The target is a cytochrome c from Campylobacterales, a member of a family of heme proteins that carry electrons. Its binding site combines two loops with the helical surface beside them.

Target sequence: MDTKACQACHGAEFEKKAMNVSKIVKDMTKADIITALKGYKDGSYGGNMKTLMKGQVASYDDAKIEAFAAQVGK

The starting design, a 73-residue minibinder: SPRMSKAELDRRLRPIVRRARRFARRRGVSERTIDKGVDMFYDLQDDLYNNYPIDDVSDDETFAVLKMLIGQQ

Here is the predicted structure of the unmutated complex.
């Protein structure tokens, strides 16, 4: 899947803290990424960037969340 | 240790915001939508500045965030 928009903040290998405040996604497990993305969608997860991240993943269905986590997670 | 003052941050952000407004206008985005996204961006920057050392976030990342916020309105 195309993750280019995510890479602007998270890095090409998902190795960076977005805006110097996020967790490093490549160091997160697949399960933790899935939980975080679902939490962004329903508003139950996130820090200072949660509004932005909710907007970015609003259209992701469960299959897309799983594919993303498998592609970028450790 | 020294961190960028709020005035220095504003001076750095101003041209990036101008670039993002120009980008959005070229794509037909309304001024109201642009203003909403920029307002949300400055609110985010104030929150991050007060709570985190954001001095070394690149101009390109900042521009990307502006585009995302404008596009979400």
């Amino acid at each position: 899947m195309d993750t280019k928009a995510c890479q602007a903040c998270h890095g090409a290998e998902f190795e960076k803290k977005a805006m110097n405040v996020s967790k490093i996604v490549k160091d997160m497990t697949k399960a933790d990424i899935i939980t975080a993305l679902k939490g962004y969608k329903d508003g139950s997860y996130g820090g200072n960037m949660k509004t932005l991240m909710k907007g970015q993943v609003a259209s992701y269905d469960d299959a897309k969340i799983e594919a993303f986590a498998a592609q970028v997670g450790k | 240790s020294p961190r960028m003052s709020k005035a220095e941050l504003d001076r750095r952000l101003r041209p990036i915001v101008r670039r993002a407004r120009r980008f959005a206008r070229r794509r037909g985005v309304s001024e109201r939508t642009i203003d909403k996204g920029v307002d949300m961006f400055y609110d985010l920057q104030d929150d991050l500045y007060n709570n985190y050392p954001i001095d070394d976030v690149s101009d390109d990342e900042t521009f990307a965030v502006l585009k995302m916020l404008i596009g979400q309105q």

The target's loops contribute Lys16 through Val21, Asn48 and Met49, and its helices add Ala5, Ala8, Cys9, Thr51, Leu52, Gly55 and Gln56. All structures and effects here come from computer predictions, with nothing measured. Each step makes mutations in the parent, the best binder so far.

What verdict describes predicted binding with arginine in place of Tyr52, valine in place of Ile54 and methionine in place of Glu61? Decline. In the parent, Tyr52 touches the target's Val21 and hydrogen-bonds to its Asn48, while Glu61 lies against the target's Cys9 and Met19 and bonds to the Met19 backbone. The variant has no reliable pose, so the cause is unclear.

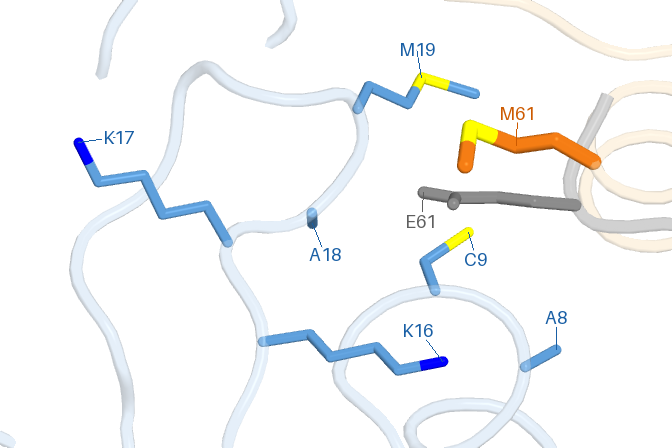
Methionine in place of Glu61 near the target's Cys9 and Met19, with the old side chain gray, the new one orange and target residues blue. The close-ups each come from a single predicted structure, whose polar contacts are dashed; the text goes by what most predictions agree on, which may be fewer bonds.

How does glutamine in place of Glu61, alone, stack up against the parent? Behind it in predicted binding, with no dependable pose. Glutamine keeps the size but loses the charge. This suggests that the carboxylate matters, perhaps as a better acceptor for the target's backbone NH or because the target's Lys16 and Lys17 are nearby.

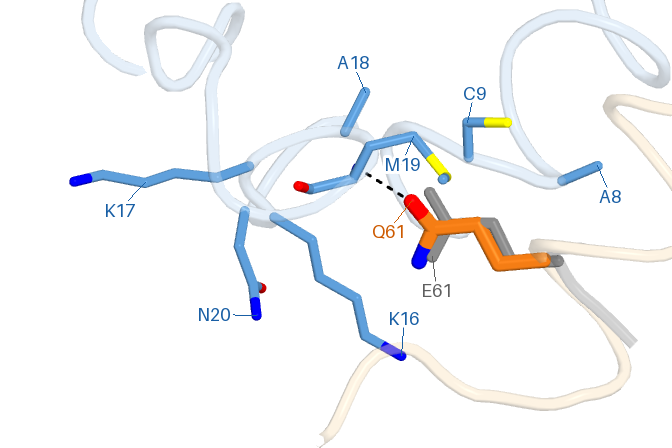
Glutamine in place of Glu61 beside the target's Cys9, Lys17 and Met19.

Could histidine in place of Leu48, tryptophan in place of Tyr52 and valine in place of Glu61 boost affinity? No, predicted binding falls, and the pose is uncertain. Leu48 normally nestles against the target's Met19, Val21 and Asn48. Polar histidine may suit that largely greasy patch poorly, but the carboxylate at binder position 61 is gone too.

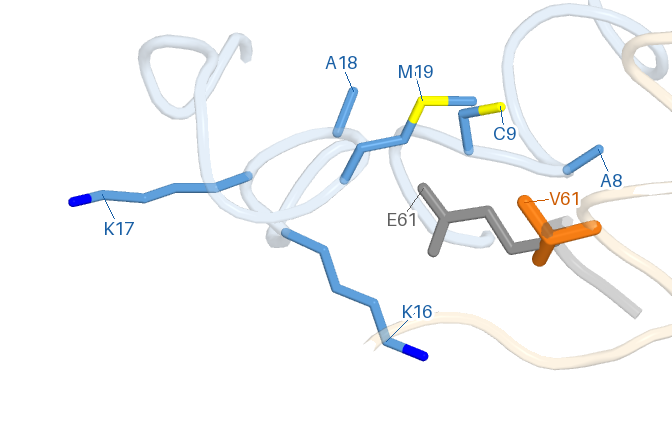
Valine in place of Glu61 near the target's Cys9 and Met19.

What is predicted for binding with phenylalanine in place of Val65, isoleucine in place of Met68 and glutamate in place of Gln72? Decline. These third-helix residues all meet the target's Leu52, with Gln72 bonding to its backbone and to the target's Gln56. Crowding or the loss of a hydrogen-bond donor could be responsible, but no trustworthy pose emerges to tell.

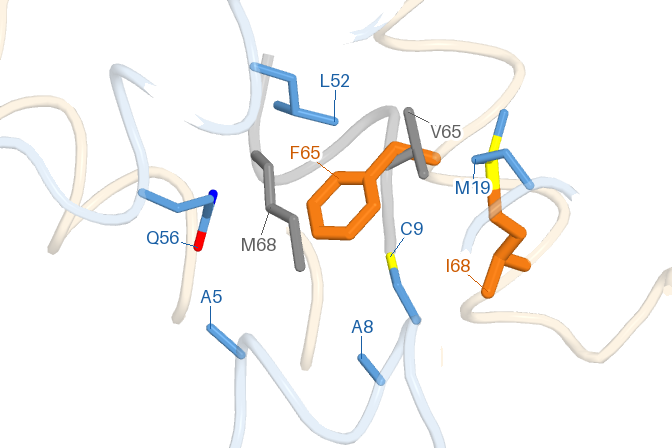
Phenylalanine in place of Val65 and isoleucine in place of Met68, near the target's Met19, Leu52 and Gln56.

Where does a variant with tyrosine in place of Ile54, alanine in place of Val57 and leucine in place of Glu61 stand? Behind the parent in predicted binding, without a settled pose. Loop residue Val57 rests on the target's Met19, which Ile54 only grazes. Alanine offers less surface, and leucine cannot make the hydrogen bond of Glu61.

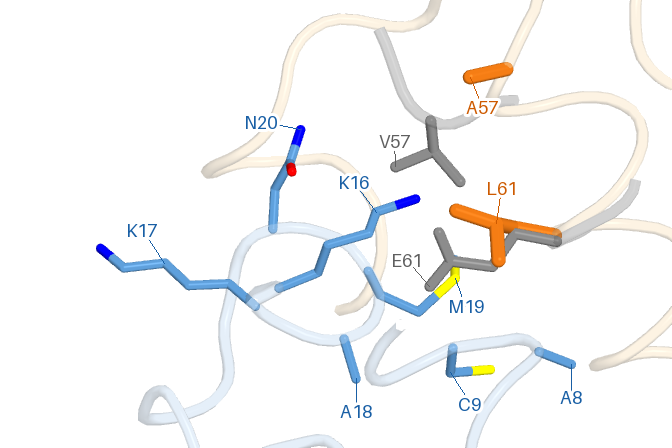
Leucine in place of Glu61 and alanine in place of Val57, overlaid on the parent's pose near the target's Cys9 and Met19.

Might aspartate in place of Tyr52, leucine in place of Asp56 and arginine in place of Glu61 strengthen binding? No, they are predicted to weaken it, and no convincing pose forms. The ring that meets the target's Val21 disappears, and Asp56, which skims the target's Asn20, turns nonpolar. Reversing the charge near the target's lysines may also hurt.

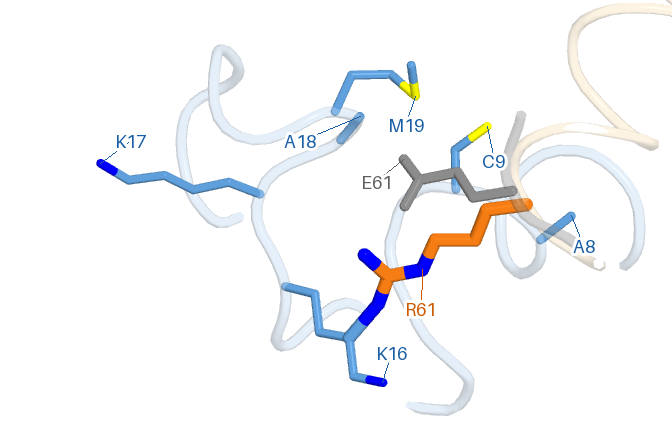
Arginine in place of Glu61 near the target's Lys16, Lys17 and Met19.

What verdict sums up the predicted effect of asparagine in place of Asp56? None. Either side chain only brushes the target's Asn20, so this loop charge seems to matter little here. The parent stays.

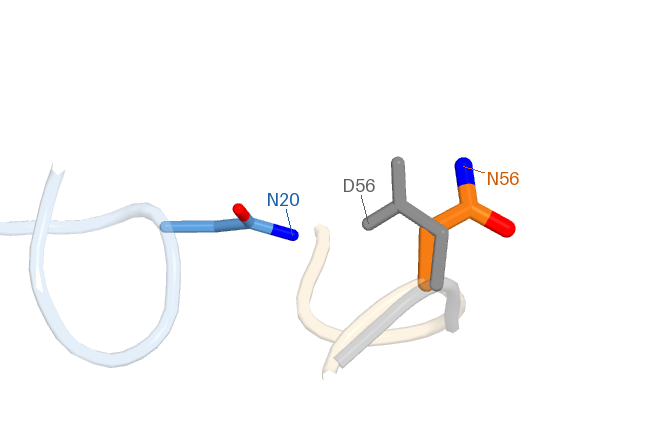
Asparagine in place of Asp56 beside the target's Asn20.

How does methionine in place of Leu69 compare with the parent? Roughly level in predicted binding. Leucine in the third helix packs against the target's Leu52, whereas methionine hardly reaches it. That contact appears dispensable, and the parent is unchanged.

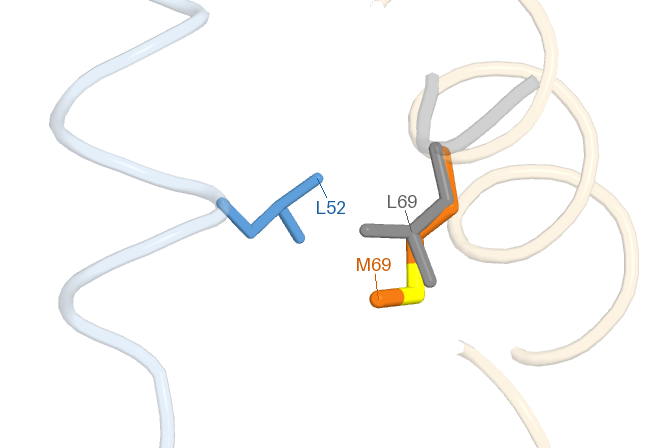
Methionine in place of Leu69 beside the target's Leu52.

Could asparagine in place of Thr62 raise affinity? Yes, predicted binding improves, and this becomes the parent. Thr62, in the third helix, has no steady contact, and asparagine just grazes the target's Met19. Elsewhere, the binder's Pro53 gains packing on the target's Asn20, while the target's Asn48 loses its bond to Asp47 and its packing with Tyr52. The benefit may therefore be indirect.

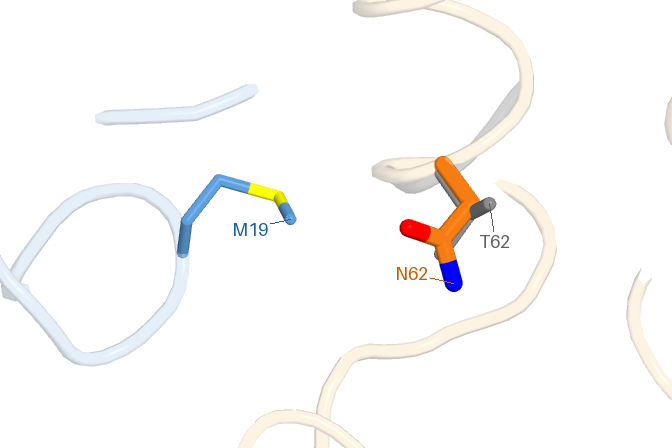
Asparagine in place of Thr62 near the target's Met19.

Which word fits predicted binding with lysine in place of Leu44, leucine in place of Ile54 and arginine in place of Gln72? Decline, and a steep one. Leu44, in the second helix, covers the target's Met49, where a charge is probably unwelcome. Arginine may also fail to reproduce the bonds from Gln72 to the target's Leu52 and Gln56. No credible pose separates these possibilities.

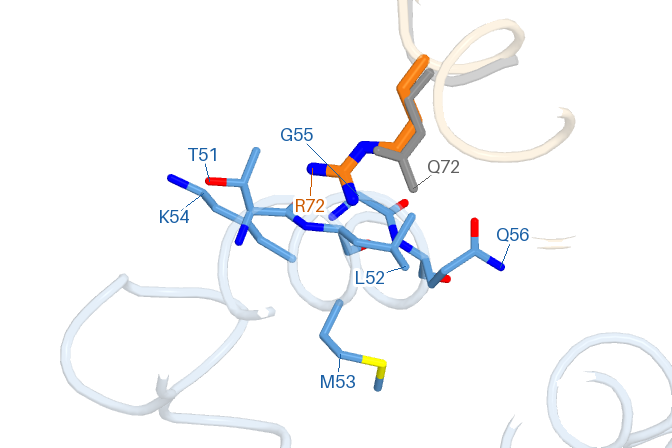
Arginine in place of Gln72, overlaid on the parent's pose near the target's Leu52, Gly55 and Gln56.

How do lysine in place of Tyr52, glycine in place of Pro53 and leucine in place of Val65 measure up? Far behind the parent in predicted binding, with an unresolved pose. Glycine may loosen the loop where Pro53 holds the target's Asn20, and lysine puts a charge by the target's Val21. Leucine could also crowd the target's Met19 and Leu52, which Val65 touches.

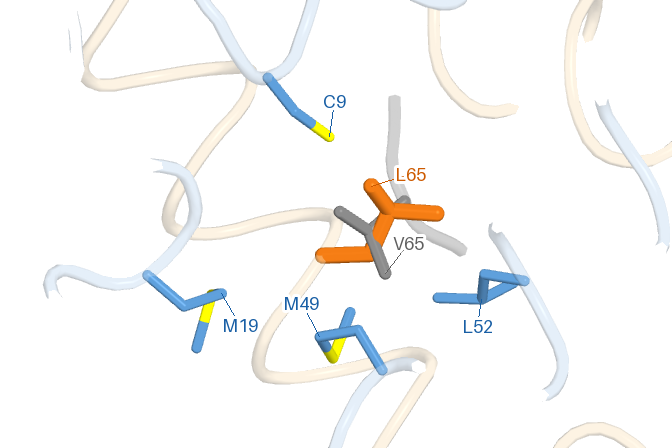
Leucine in place of Val65 near the target's Met19, Met49 and Leu52.

Can serine in place of Asn51, threonine in place of Tyr52 and serine in place of Pro53 boost binding? Yes, the prediction is for stronger binding, and all are carried forward. The binder's Ser51 takes over from Tyr52 in bonding to the target's Asn48, while Thr52 still meets the target's Val21. Ser53 keeps the backbone bond to the target's Asn20, and the binder's Asp56 now bonds to it too. As a group, small polar residues seem to suit these asparagines.

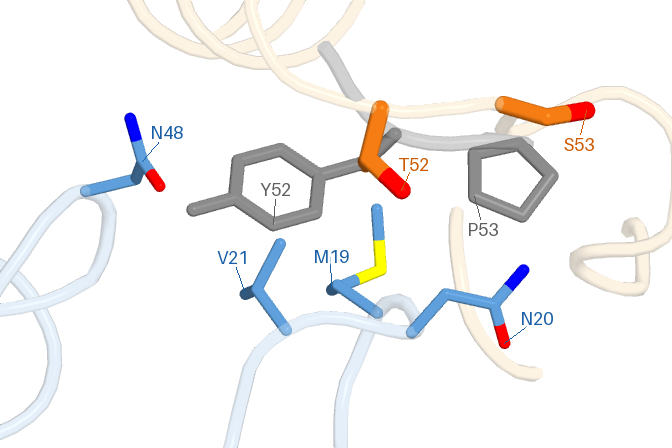
Threonine in place of Tyr52 and serine in place of Pro53, beside the target's Asn20, Val21 and Asn48.

What is expected of binding with glutamate in place of Asp47, valine in place of Ile54 and phenylalanine in place of Met68? Decline. Glutamate keeps the bond that this parent's Asp47 makes to the target's Asn48, and adds packing. However, Phe68 trades the target's Leu52 for its Ala5, Val54 no longer grazes its Met19, and the binder's Asp56 releases its Asn20. These losses may outweigh the gains.

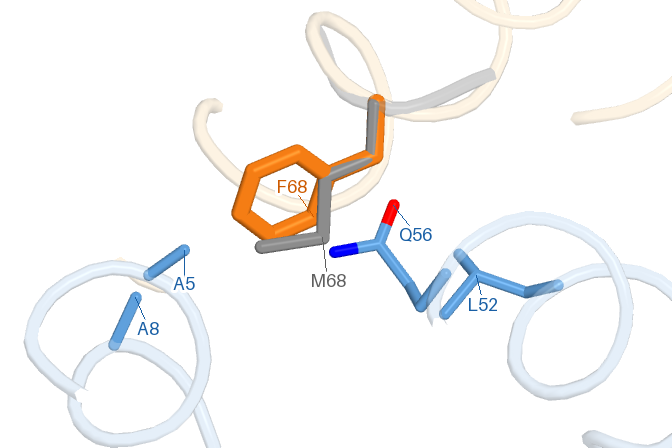
Phenylalanine in place of Met68 near the target's Ala5, Leu52 and Gln56.

How do methionine in place of Gln45, leucine in place of Ile54 and methionine in place of Leu69 stack up? Ahead in predicted binding, making a new parent. Gln45, in the second helix, scarcely touches the target's Met19, but methionine packs against it. Leu54 and Met69 make only glancing contacts, and Met69 alone was neutral earlier. The added nonpolar packing is thus a plausible cause, though never tested alone.

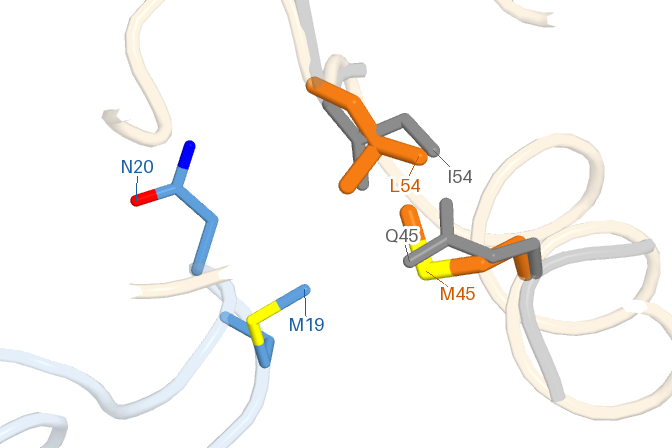
Methionine in place of Gln45 and leucine in place of Ile54, near the target's Met19 and Asn20.

Would tyrosine in place of Met40, glutamate in place of Leu48 and leucine in place of Met68 increase affinity? No, predicted binding drops sharply. Glu48 abandons the target's Met19 and Val21 for hydrogen bonds along its Asn48 to Thr51. Tyr40 packs on the target's Thr51, and Leu68 loses its Leu52. The binder's Tyr49 moves onto the vacated patch, while its Asp47, Ser51 and Ser53 lose their bonds. The binder seems to shift, perhaps because a charge fits poorly where leucine sat.

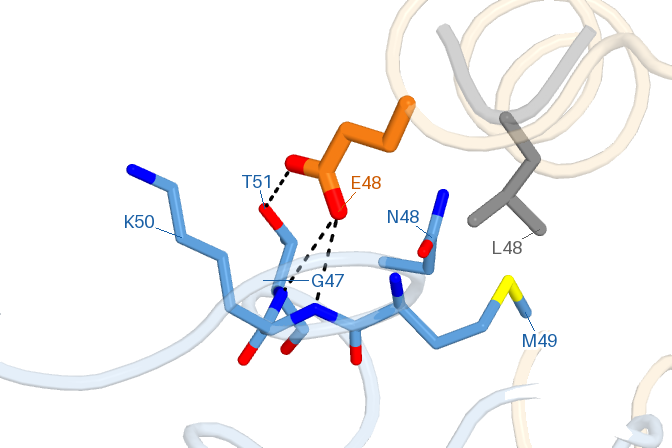
Glutamate in place of Leu48 near the target's Asn48 to Thr51, with the old binder overlaid on the new pose.

What word captures predicted binding with glutamine in place of Met40, leucine in place of Val57 and leucine in place of Glu61? Decline, by a wide margin. Gln40 still only skims the target's Thr51, and both leucines keep the old packing partners, but the bond to the target's Met19 backbone vanishes. The binder's Met45, Val65 and Met68 each lose a contact as well. Packing at position 61 apparently cannot replace the carboxylate, although the other mutations may contribute.

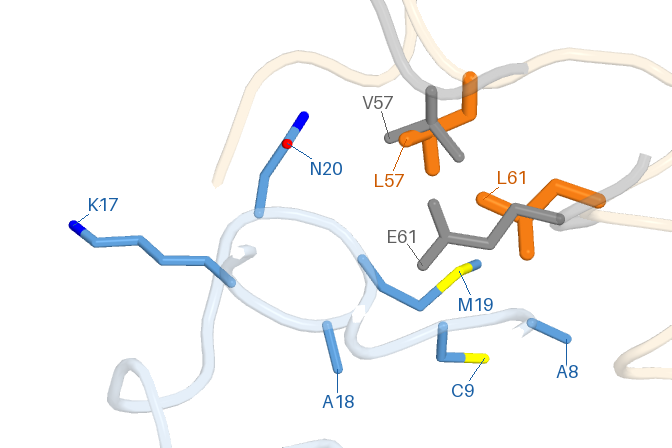
Leucine in place of both Glu61 and Val57, near the target's Cys9 and Met19.

Where do glycine in place of Ser1, alanine in place of Pro15 and histidine in place of Arg27 leave the design? Ahead in predicted binding, so it becomes the parent. None of these positions steadily touches the target before or after, so contacts do not explain the gain. Removing a proline might steady the first helix.

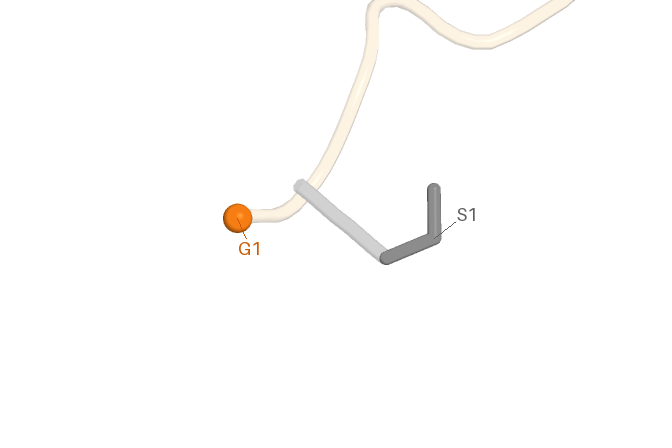
Glycine in place of Ser1, with the old binder overlaid on the new pose and no target residue close enough to draw.

Could leucine in place of Met40, arginine in place of Glu61 and phenylalanine in place of Gln72 boost binding? No, predicted binding is far weaker, with no reliable pose. Met40 is peripheral, but the other mutations probably remove polar anchors from the third helix, at the backbone of the target's Met19 and at its Leu52 and Gln56.

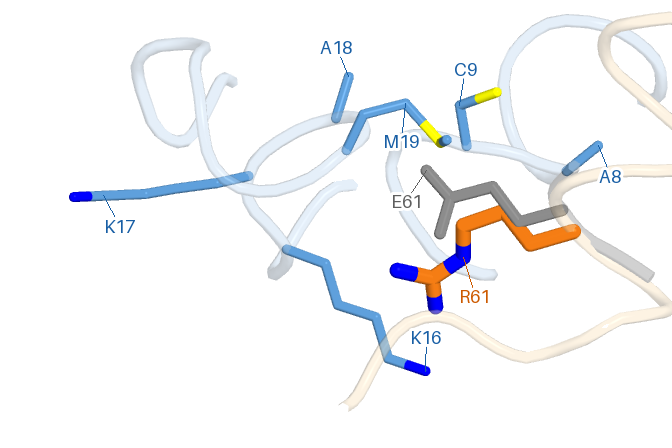
Arginine in place of Glu61 near the target's Cys9, Lys17 and Met19.

The best design is therefore the parent that gains Gly1, Ala15 and His27, retaining Met45, Ser51, Thr52, Ser53, Leu54, Asn62 and Met69. Its modelled interface is confident, and its predicted binding is far better than at the start.

Final sequence: GPRMSKAELDRRLRAIVRRARRFARRHGVSERTIDKGVDMFYDLMDDLYNSTSLDDVSDDENFAVLKMMIGQQ

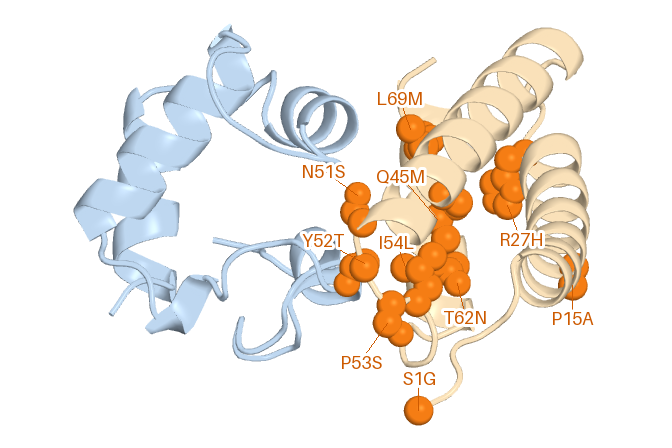
The final complex, with the target pale blue, the binder pale orange and side chains that differ from the start as orange spheres.

The predictions favor nonpolar side chains around the target's Met19, Val21, Met49 and Leu52, supplied by the binder's Leu44, Met45, Leu48, Val57, Val65 and Met68. They also favor hydrogen-bonding partners around that patch: Asp47 and Ser51 for the target's Asn48, the Ser53 backbone and Asp56 for its Asn20, and Gln72 for its Leu52 backbone and Gln56. A compact Thr52 suffices against the target's Val21. The clearest preference is for Glu61 at the target's Met19 backbone, since every variant replacing it fares worse, including glutamine alone. On the weaker evidence of combined mutations, the predictions discourage charges at binder positions 44, 48 and 52, larger side chains at 65, and replacing Met68 or Gln72.